# Substitutions in a nanobody designed against a phage tail assembly protein

The starting design was a 125-residue nanobody, modelled against a phage tail assembly protein from Sphingobium, or possibly one domain of it. The structures and binding effects described here all come from computation, not experiment.

Target sequence: MIPQADLPPGARPDFLLPDNSYQLLYPVTYQVGEERHLLERLQLRRMTGAEKIMAEGPESHTERTINIIASMTSQMKIVLAKIDWVDLDRLDECLGFFTMHGPATGVTS

Starting nanobody: QVQLVESGGGSVQAGGSLRLSCAASGKTFSIGVMGWFRQAPGKEREGVAALKTSGLMTYYADSVKGRFTVSLDNAKNTVYLQMNSLKPEDTALYYCAALNRSSLRAFLAGQVNYWGQGTQVTVSA

Folding the sequences together gives this model.
């Protein structure tokens, strides 16, 4: 059964922290050169024109989410592709929140 | 490019049932949320029910909880709205909508990429 959301329109996701960071439910280990790293947290922000162009691209919604997150966080796409799909879905919810305007988006006011 | 084709609207007596369908065609892999809005005469358009195509989350407006069920047939890229125990207050033009992002929040705020043509539902007392 699909869980029912208690989500007022435009509400800030509970899992988007006040500093606009997102904590992964399932951290990802990855390697850069010979060094091992642990991705636990992604620092998000409002999208710019570059990310809007990516959001309008021909890819699947999941690939576009990865592309946009890579652009705003400077994290490698191959690393982001290892993120659990529940986390990717939650990240896309955060991106949707950033496409809205007004006080509810968490932008400085 | 996604096209949404609605069907299933009509007239029923209060207490009756209707099932709306919305078939998506085209680049359907781009769709992260599908669902239904409605607009009655003299009222603002409101979100009725929606789901993430991932299956992770659904939404129902308080006014329809327990009476309406939204569902998705992934193989056919078709979203359904089963409307039971219909009331005259449910009379409205019902719109299928789709968003190219897995965000119910954005969808419910009206940020959708594709709209259907709308199908009339009329519930007589």
């Amino acid at each position: 059964m699909i869980p029912q959301a208690d989500l007022p329109p435009g509400a800030r996701p509970d899992f988007l922290l006040p500093d606009n960071s997102y904590q992964l439910l399932y951290p990802v280990t990855y390697q850069v050169g010979e060094e091992r790293h642990l991705l636990e947290r992604l620092q998000l922000r409002r999208m710019t024109g570059a990310e809007k162009i990516m959001a309008e691209g021909p890819e699947s919604h999941t690939e576009r989410t990865i592309n946009i997150i890579a652009s705003m966080t400077s994290q490698m796409k191959i690393v982001l592709a290892k993120i659990d799909w529940v986390d990717l879905d939650r990240l896309d919810e955060c991106l949707g929140f950033f496409t809205m305007h007004g006080p509810a988006t968490g932008v400085t006011s | 490019q996604v096209q949404l084709v609605e069907s299933g609207g009509g007239s029923v007596q209060a207490g009756g049932s209707l099932r709306l369908s919305c078939a998506a065609s085209g680049k359907t892999f781009s769709i992260g949320v599908m669902g239904w809005f409605r607009q009655a005469p003299g009222k603002e358009r409101e979100g009725v029910a929606a789901l993430k195509t991932s299956g992770l989350m659904t939404y129902y407006a308080d006014s329809v909880k327990g009476r309406f069920t939204v569902s998705l047939d992934n193989a056919k890229n078709t979203v359904y709205l089963q409307m039971n125990s219909l009331k005259p207050e449910d009379t409205a033009l019902y719109y299928c909508a789709a968003l190219n992002r897995s965000s119910l929040r954005a969808f419910l705020a009206g940020q959708v990429n594709y709209w259907g043509q709308g199908t009339q539902v009329t519930v007589s007392a």

Residues are numbered sequentially along each chain, without an antibody numbering scheme.

The nanobody sat across a helical surface and the target's N-terminal loop. Its CDR1 met the target's Glu59, Ser60 and Arg64. In CDR2, Lys52 formed salt bridges with the target's Asp89 and Glu93, while Thr58 hydrogen-bonded to the N-terminal backbone. CDR3 lay along the target from Asp89 to Met100, with its Arg105 also reaching the loop.

Each variant was compared with the baseline, meaning the best design up to that point. Substitutions always refer to the nanobody.

## Ser54Asp + Leu104Ile

This variant ranked lower than the starting design. Ser54 in CDR2 had rested against the target's Trp85, while Leu104 in CDR3 met the target's Leu7 and made a backbone hydrogen bond to Glu93. The variant could not be placed reliably. Aspartate may be repelled by the target's nearby Asp89, and isoleucine's branching may strain the loop, but their effects were not separated.

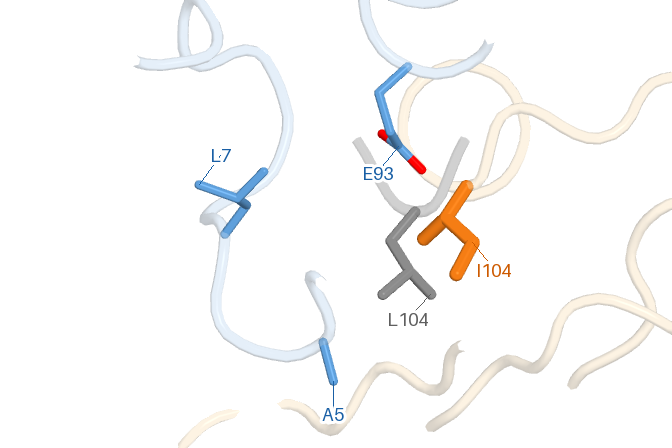
Leu104Ile near the target's Ala5, Leu7 and Glu93, with the old side chain gray, the new one orange and target residues blue. Here and below, any dashes link polar atoms that lie close in one sampled model; only those that persist from model to model count as bonds in the text.

## Leu51Ile + Ser54Ala

Computed binding was essentially unchanged by these CDR2 substitutions, and the baseline stayed. Leu51 had only grazed the target's Ile2, and alanine is close in size to the serine beside the target's Trp85. Both changes were chemically mild, although an uncertain pose left their contacts unknown.

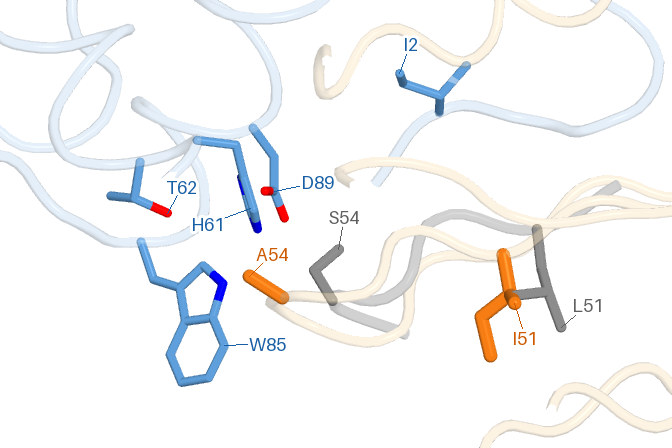
Ser54Ala and Leu51Ile with the target's Ile2, His61, Thr62, Trp85 and Asp89.

## Phe29Ser + Thr58Pro

This pair ranked level with the baseline and was not kept. In CDR1, Phe29's contact with the target's Glu59 and Ser60 dwindled to a light touch on Ser60 and His61. In CDR2, proline, which has no backbone NH or hydroxyl, lost Thr58's hydrogen bonds to the target's Pro3 and Ala5. The nanobody's Ser102 gained a bond to the target's His61. Either that compensated, or the lost contacts had contributed little.

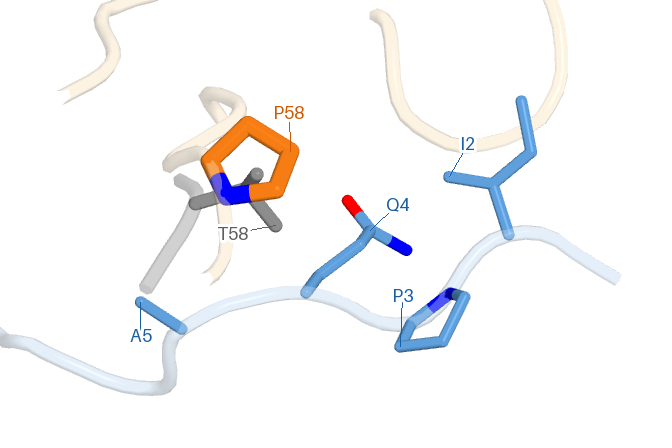
Thr58Pro beside the target's Ile2, Pro3, Gln4 and Ala5.

## Tyr59Met

Tyr59Met was predicted to bind more weakly. The CDR2 tyrosine had made only marginal contact with the target's Ala5 and Leu7, and methionine gave no dependable pose. Such slight contacts do not explain the loss; the rigid ring may have supported the nanobody's own structure.

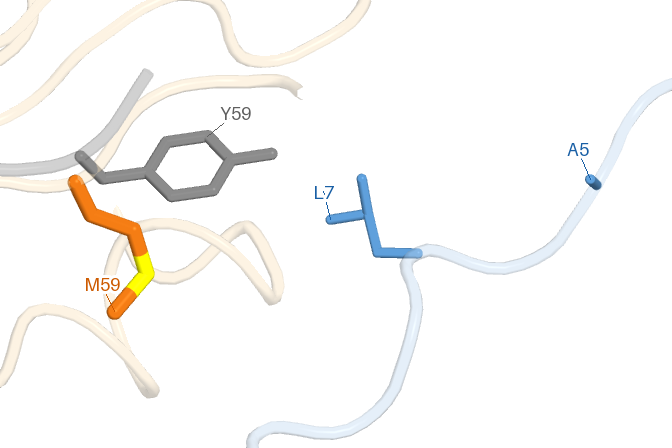
Tyr59Met near the target's Ala5 and Leu7.

## Thr53Ser + Arg105Lys

Computed binding went down with this pair. Thr53 in CDR2 had merely brushed the target's His61. Arg105 had lain against the target's Leu7 and Pro13, hydrogen-bonded to the Ala11 backbone and formed a salt bridge with Glu93. Lysine keeps the charge but lacks the broad guanidinium group that can bond in several directions. That makes it the likelier cause, though the pose was unresolved and neither substitution was tried alone.

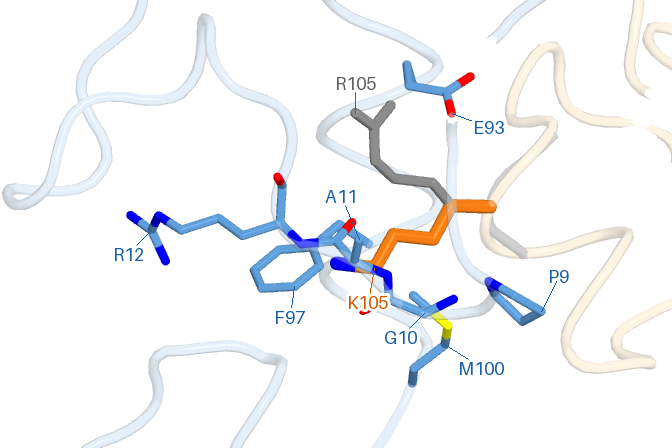
Arg105Lys, with the variant laid onto the earlier design's pose, among the target's Pro9, Gly10, Ala11, Arg12, Glu93, Phe97 and Met100.

## Ala106Leu

Ala106Leu was a predicted gain and became the baseline. The CDR3 alanine had scarcely reached the target's Gly96, Thr99 and Met100, whereas leucine settled against them. Glycine leaves room on a helix surface, and leucine probably filled it while covering nonpolar parts of the neighbors.

The rest of the interface shifted too. The nanobody's Met57, Tyr59 and Arg101 gained contacts with the target's Arg90, Pro9 and Ala55, respectively, while some contacts with the target's Ile2, Ala5 and Leu7 disappeared.

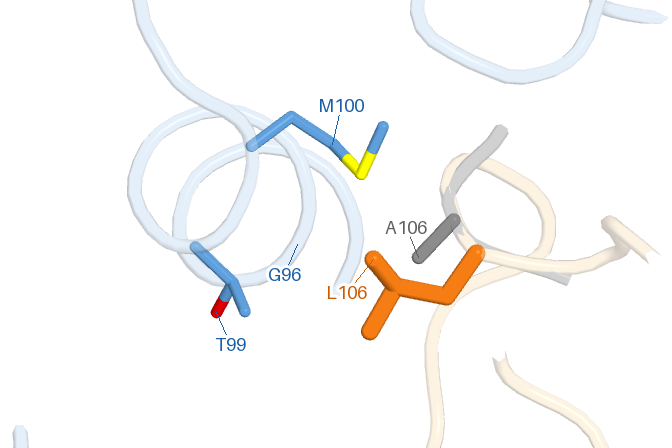
Ala106Leu beside the target's Gly96, Thr99 and Met100.

## Met57Asn + Arg105Phe

This variant ranked far below the new baseline. Met57 in CDR2 had lain against the target's Gln4, Asp89, Arg90 and Glu93, and Arg105 had linked the target's loop to Glu93. No reliable pose emerged. Asparagine is shorter and more polar than methionine, and phenylalanine cannot supply arginine's salt bridge or side-chain hydrogen bonds, so either could have contributed.

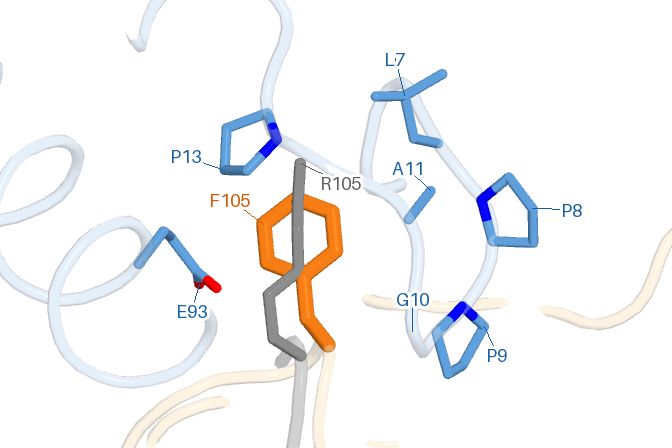
Arg105Phe with the target's Leu7, Pro8, Pro9, Gly10, Ala11, Pro13 and Glu93.

## Phe29His + Lys52Asn

A large predicted loss followed these substitutions. Phe29 had touched the target's Glu59, while Lys52 had paired with the target's Asp89 and Glu93 and hydrogen-bonded to the Asp89 backbone. The variant's position was uncertain. Since Phe29 had earlier been replaced in a neutral variant, suspicion fell mainly on exchanging lysine for short, uncharged asparagine.

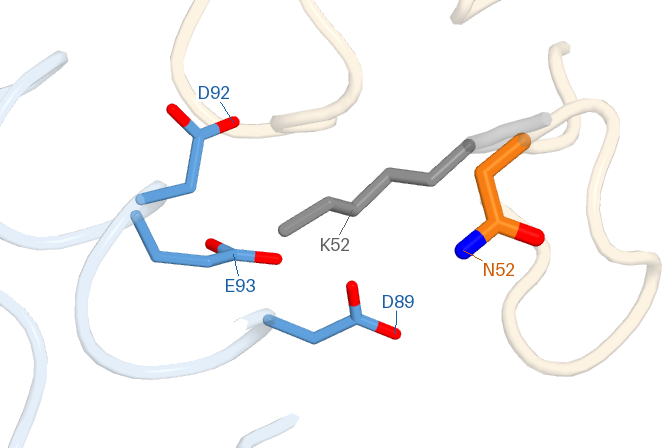
Lys52Asn near the target's Asp89, Asp92 and Glu93.

## Ile31Glu

Ile31Glu was expected to hurt binding severely. The CDR1 isoleucine had been at the very edge of contact with the target's His61, and the variant had no trustworthy pose. That contact offers little explanation. A charged residue may have disturbed CDR1's shape or been unwelcome near a largely acidic site.

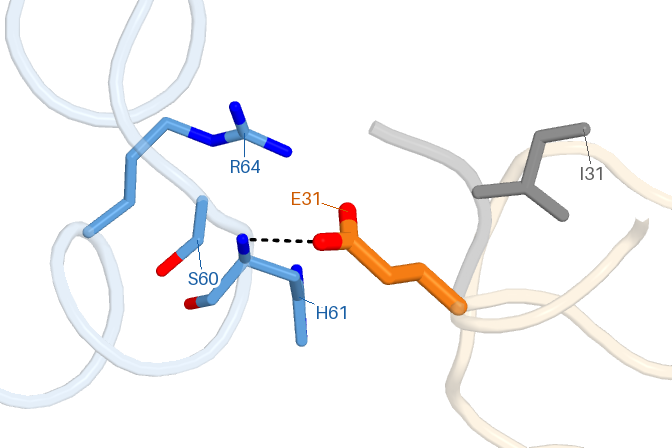
Ile31Glu near the target's Ser60, His61 and Arg64.

## Lys52Gln

With Lys52Gln alone, computed binding fell sharply. Glutamine retains much of lysine's length and can donate hydrogen bonds, but it cannot form salt bridges with the target's Asp89 and Glu93. Although the new contacts could not be established, this result and the asparagine variant together suggest that position 52 needs its positive charge.

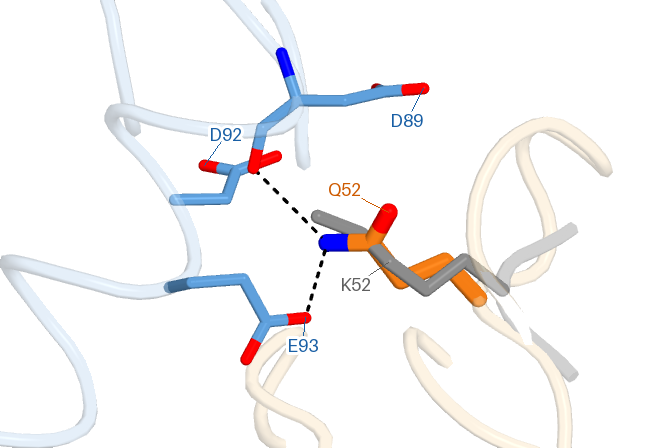
Lys52Gln near the target's Asp89, Asp92 and Glu93.

## Leu56Thr + Ser102Asn

The pair ranked higher and was carried forward. In CDR2, Thr56 kept leucine's contacts with the target's Trp85 and Asp89 and added a hydrogen bond to Asp89. In CDR3, Ser102 had bonded to the target's His61 and touched Asp92; Asn102 instead touched His61 and bonded to Asp92.

Meanwhile, the nanobody's Ser30 switched its backbone bond from the target's Arg64 to His61, and its Ser54 lost a bond to Asp89. Both new side chains offered donors to acidic groups, a plausible benefit that cannot be assigned to either alone.

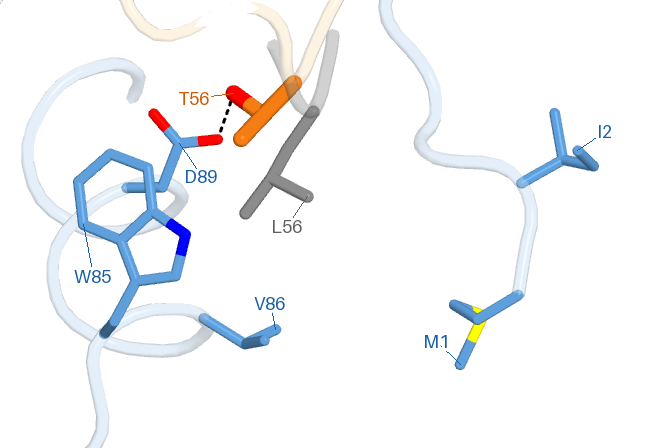
Leu56Thr with the target's Met1, Ile2, Trp85, Val86 and Asp89.

## Asn102Gly + Arg105Ile

These CDR3 substitutions were predicted to weaken binding greatly. Glycine removed the side chain that had bonded to the target's Asp92. Isoleucine removed the arginine that now bonded to the backbone of the target's Leu7 and Pro8 as well as pairing with Glu93. No convincing pose was found, consistent with losing polar anchors on both helix and loop.

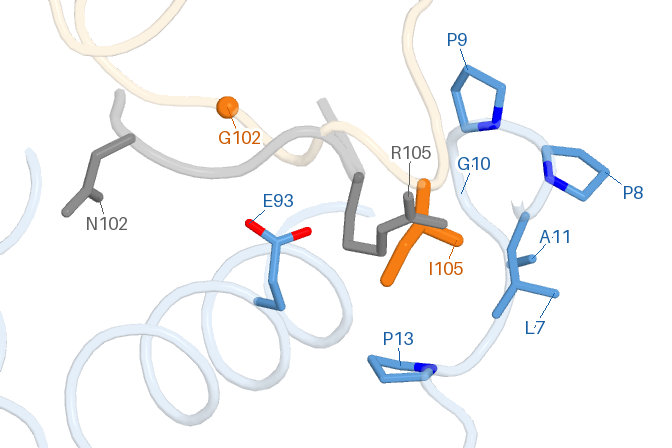
Arg105Ile and Asn102Gly, with the variant laid onto the earlier design's pose, alongside the target's Leu7, Pro8, Pro9, Gly10, Ala11, Pro13 and Glu93.

## Asn100Lys + Asn102Arg

This variant was predicted to bind more tightly and became the baseline. Asn100 had only skimmed the target's His61 and Arg64, whereas Lys100 made a backbone hydrogen bond to His61. Arg102 kept contact with His61, reached the target's Trp85, hydrogen-bonded to Thr62 and formed a salt bridge with Asp92. Arginine's length and charge appear well suited to this partly aromatic, partly acidic patch, although the gain belongs to the pair.

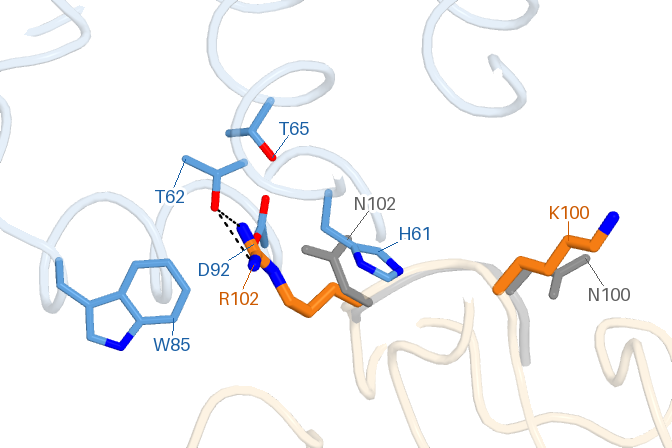
Asn102Arg and Asn100Lys with the target's His61, Thr62, Thr65, Trp85 and Asp92.

## Ser30Tyr + Leu104Phe

Computed binding dropped steeply with this pair. Tyr30 touched the target's Pro58 but lost serine's backbone bond to His61. Phe104 preserved the backbone bond to the target's Glu93 without adding contacts of its own. The nanobody's Lys100 also lost its bond to His61, and its Lys52 and Met57 no longer lay closely against Glu93. One or both bulky rings may have displaced the loops, which a new contact between the nanobody's Phe107 and the target's Pro9 did not offset.

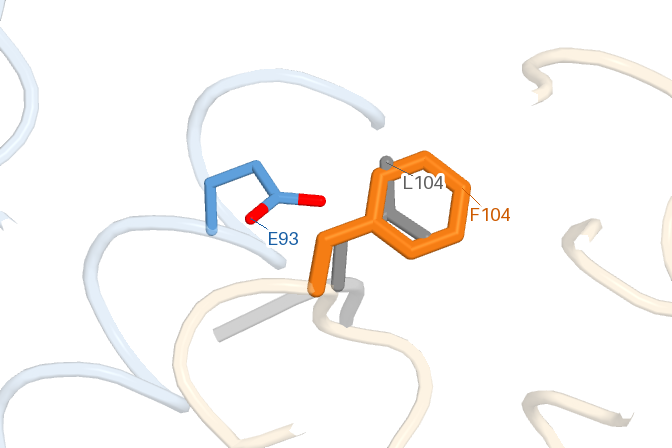
Leu104Phe beside the target's Glu93.

## Ser54Gly

Ser54Gly ranked much lower. Serine's close fit against the target's Trp85 gave way to a backbone hydrogen bond, and the nanobody's Arg102 lost its bond to the target's Thr62. Alanine had been tolerated here in an earlier pair, so the hydroxyl may matter less than having a small side chain to touch the ring and restrain CDR2.

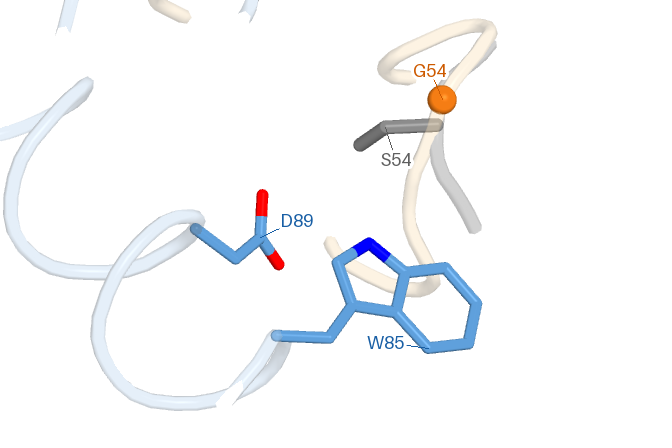
Ser54Gly near the target's Trp85 and Asp89.

## Leu108Ile

Leu108Ile made no appreciable difference to predicted binding, so leucine stayed. Both side chains lay against the target's Pro9 and Met100. This CDR3 position apparently accepted either shape of a medium-sized hydrophobic residue.

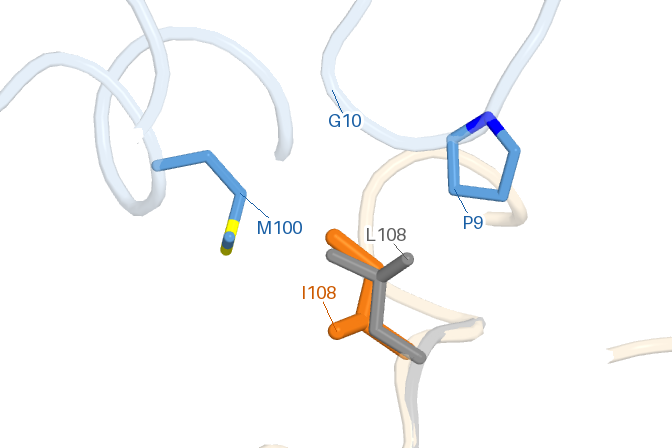
Leu108Ile with the target's Pro9, Gly10 and Met100.

## Arg102Tyr

On its own, Arg102Tyr brought a large predicted loss. Tyrosine still touched the target's His61 but gave up the Asp92 salt bridge, the Thr62 hydrogen bond and the Trp85 contact. The nanobody's Ser30 and Lys100 also lost their backbone bonds to His61. A rigid, neutral ring seemingly could neither replace arginine's interactions nor leave its neighbors undisturbed.

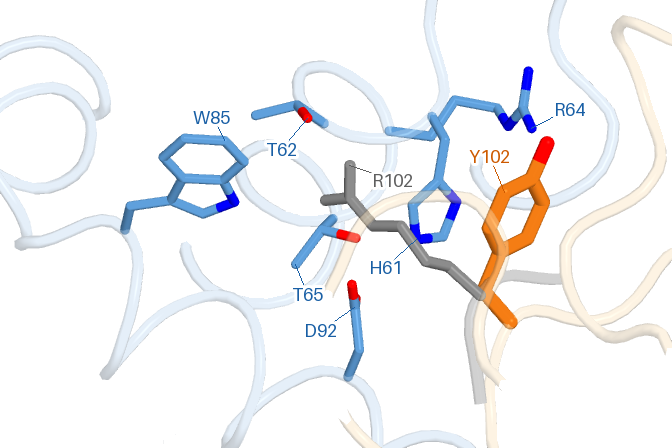
Arg102Tyr among the target's His61, Thr62, Arg64, Thr65, Trp85 and Asp92.

## Arg102Leu + Leu106Phe

This pair was expected to hurt binding badly and was not kept. Leucine at 102 could not reproduce arginine's bonds to the target's Thr62 and Asp92, while phenylalanine at 106 may have crowded Gly96, Thr99 and Met100. With the pose in doubt and both changed together, the tolerance for a ring at 106 remained unknown.

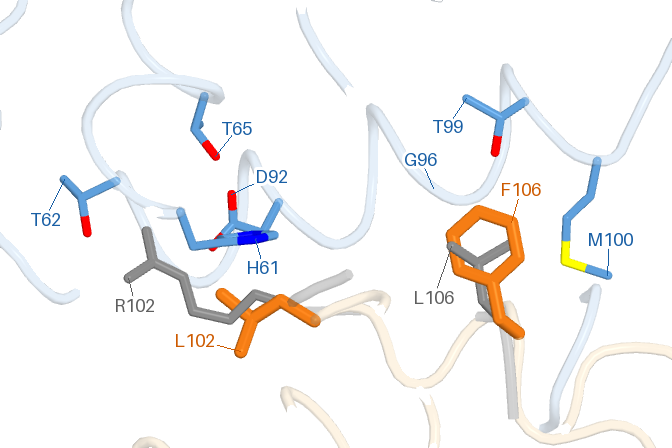
Arg102Leu and Leu106Phe with the target's His61, Thr62, Thr65, Asp92, Gly96, Thr99 and Met100.

## The resulting design

The best design carried Leu56Thr + Asn100Lys + Ser102Arg + Ala106Leu relative to the start. It ranked far higher than the starting nanobody, and its interface was predicted with confidence.

Final nanobody: QVQLVESGGGSVQAGGSLRLSCAASGKTFSIGVMGWFRQAPGKEREGVAALKTSGTMTYYADSVKGRFTVSLDNAKNTVYLQMNSLKPEDTALYYCAALKRRSLRLFLAGQVNYWGQGTQVTVSA

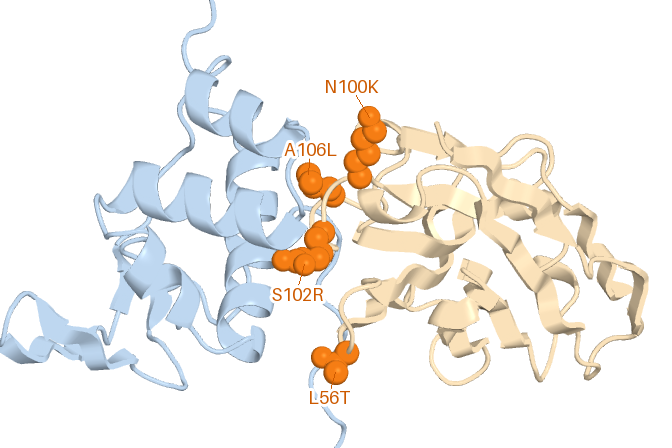
The whole final complex, with the target pale blue, the nanobody pale orange and side chains that differ from the start as orange spheres.

## What this target wants from a binder

The predictions favor long, positively charged side chains facing the target's acidic helix. The nanobody's Lys52 paired with Asp89 and Glu93, its Arg102 with Asp92, and its Arg105 with Glu93 while also holding the target's loop backbone. Single substitutions support the first two; Arg105 was only replaced in pairs, all of which ranked lower.

Beside these charges, the models favor moderate hydrophobic bulk: leucine at nanobody position 106 over the target's Gly96, Thr99 and Met100, and leucine or isoleucine at 108 against Pro9 and Met100. They also favor serine, or possibly alanine, at 54 beside the target's Trp85, and preserving the backbone bonds from Ser30 and Lys100 to the target's His61. Thr56 arrived in a pair and made no clear final contact, so its value is less certain.

The predictions argue against neutralizing the nanobody's basic anchors, placing glycine at 54, or introducing aromatic rings at 30 and 104 together. They also discourage glutamate at 31 and methionine at 59, where even residues with little initial contact proved sensitive to substitution.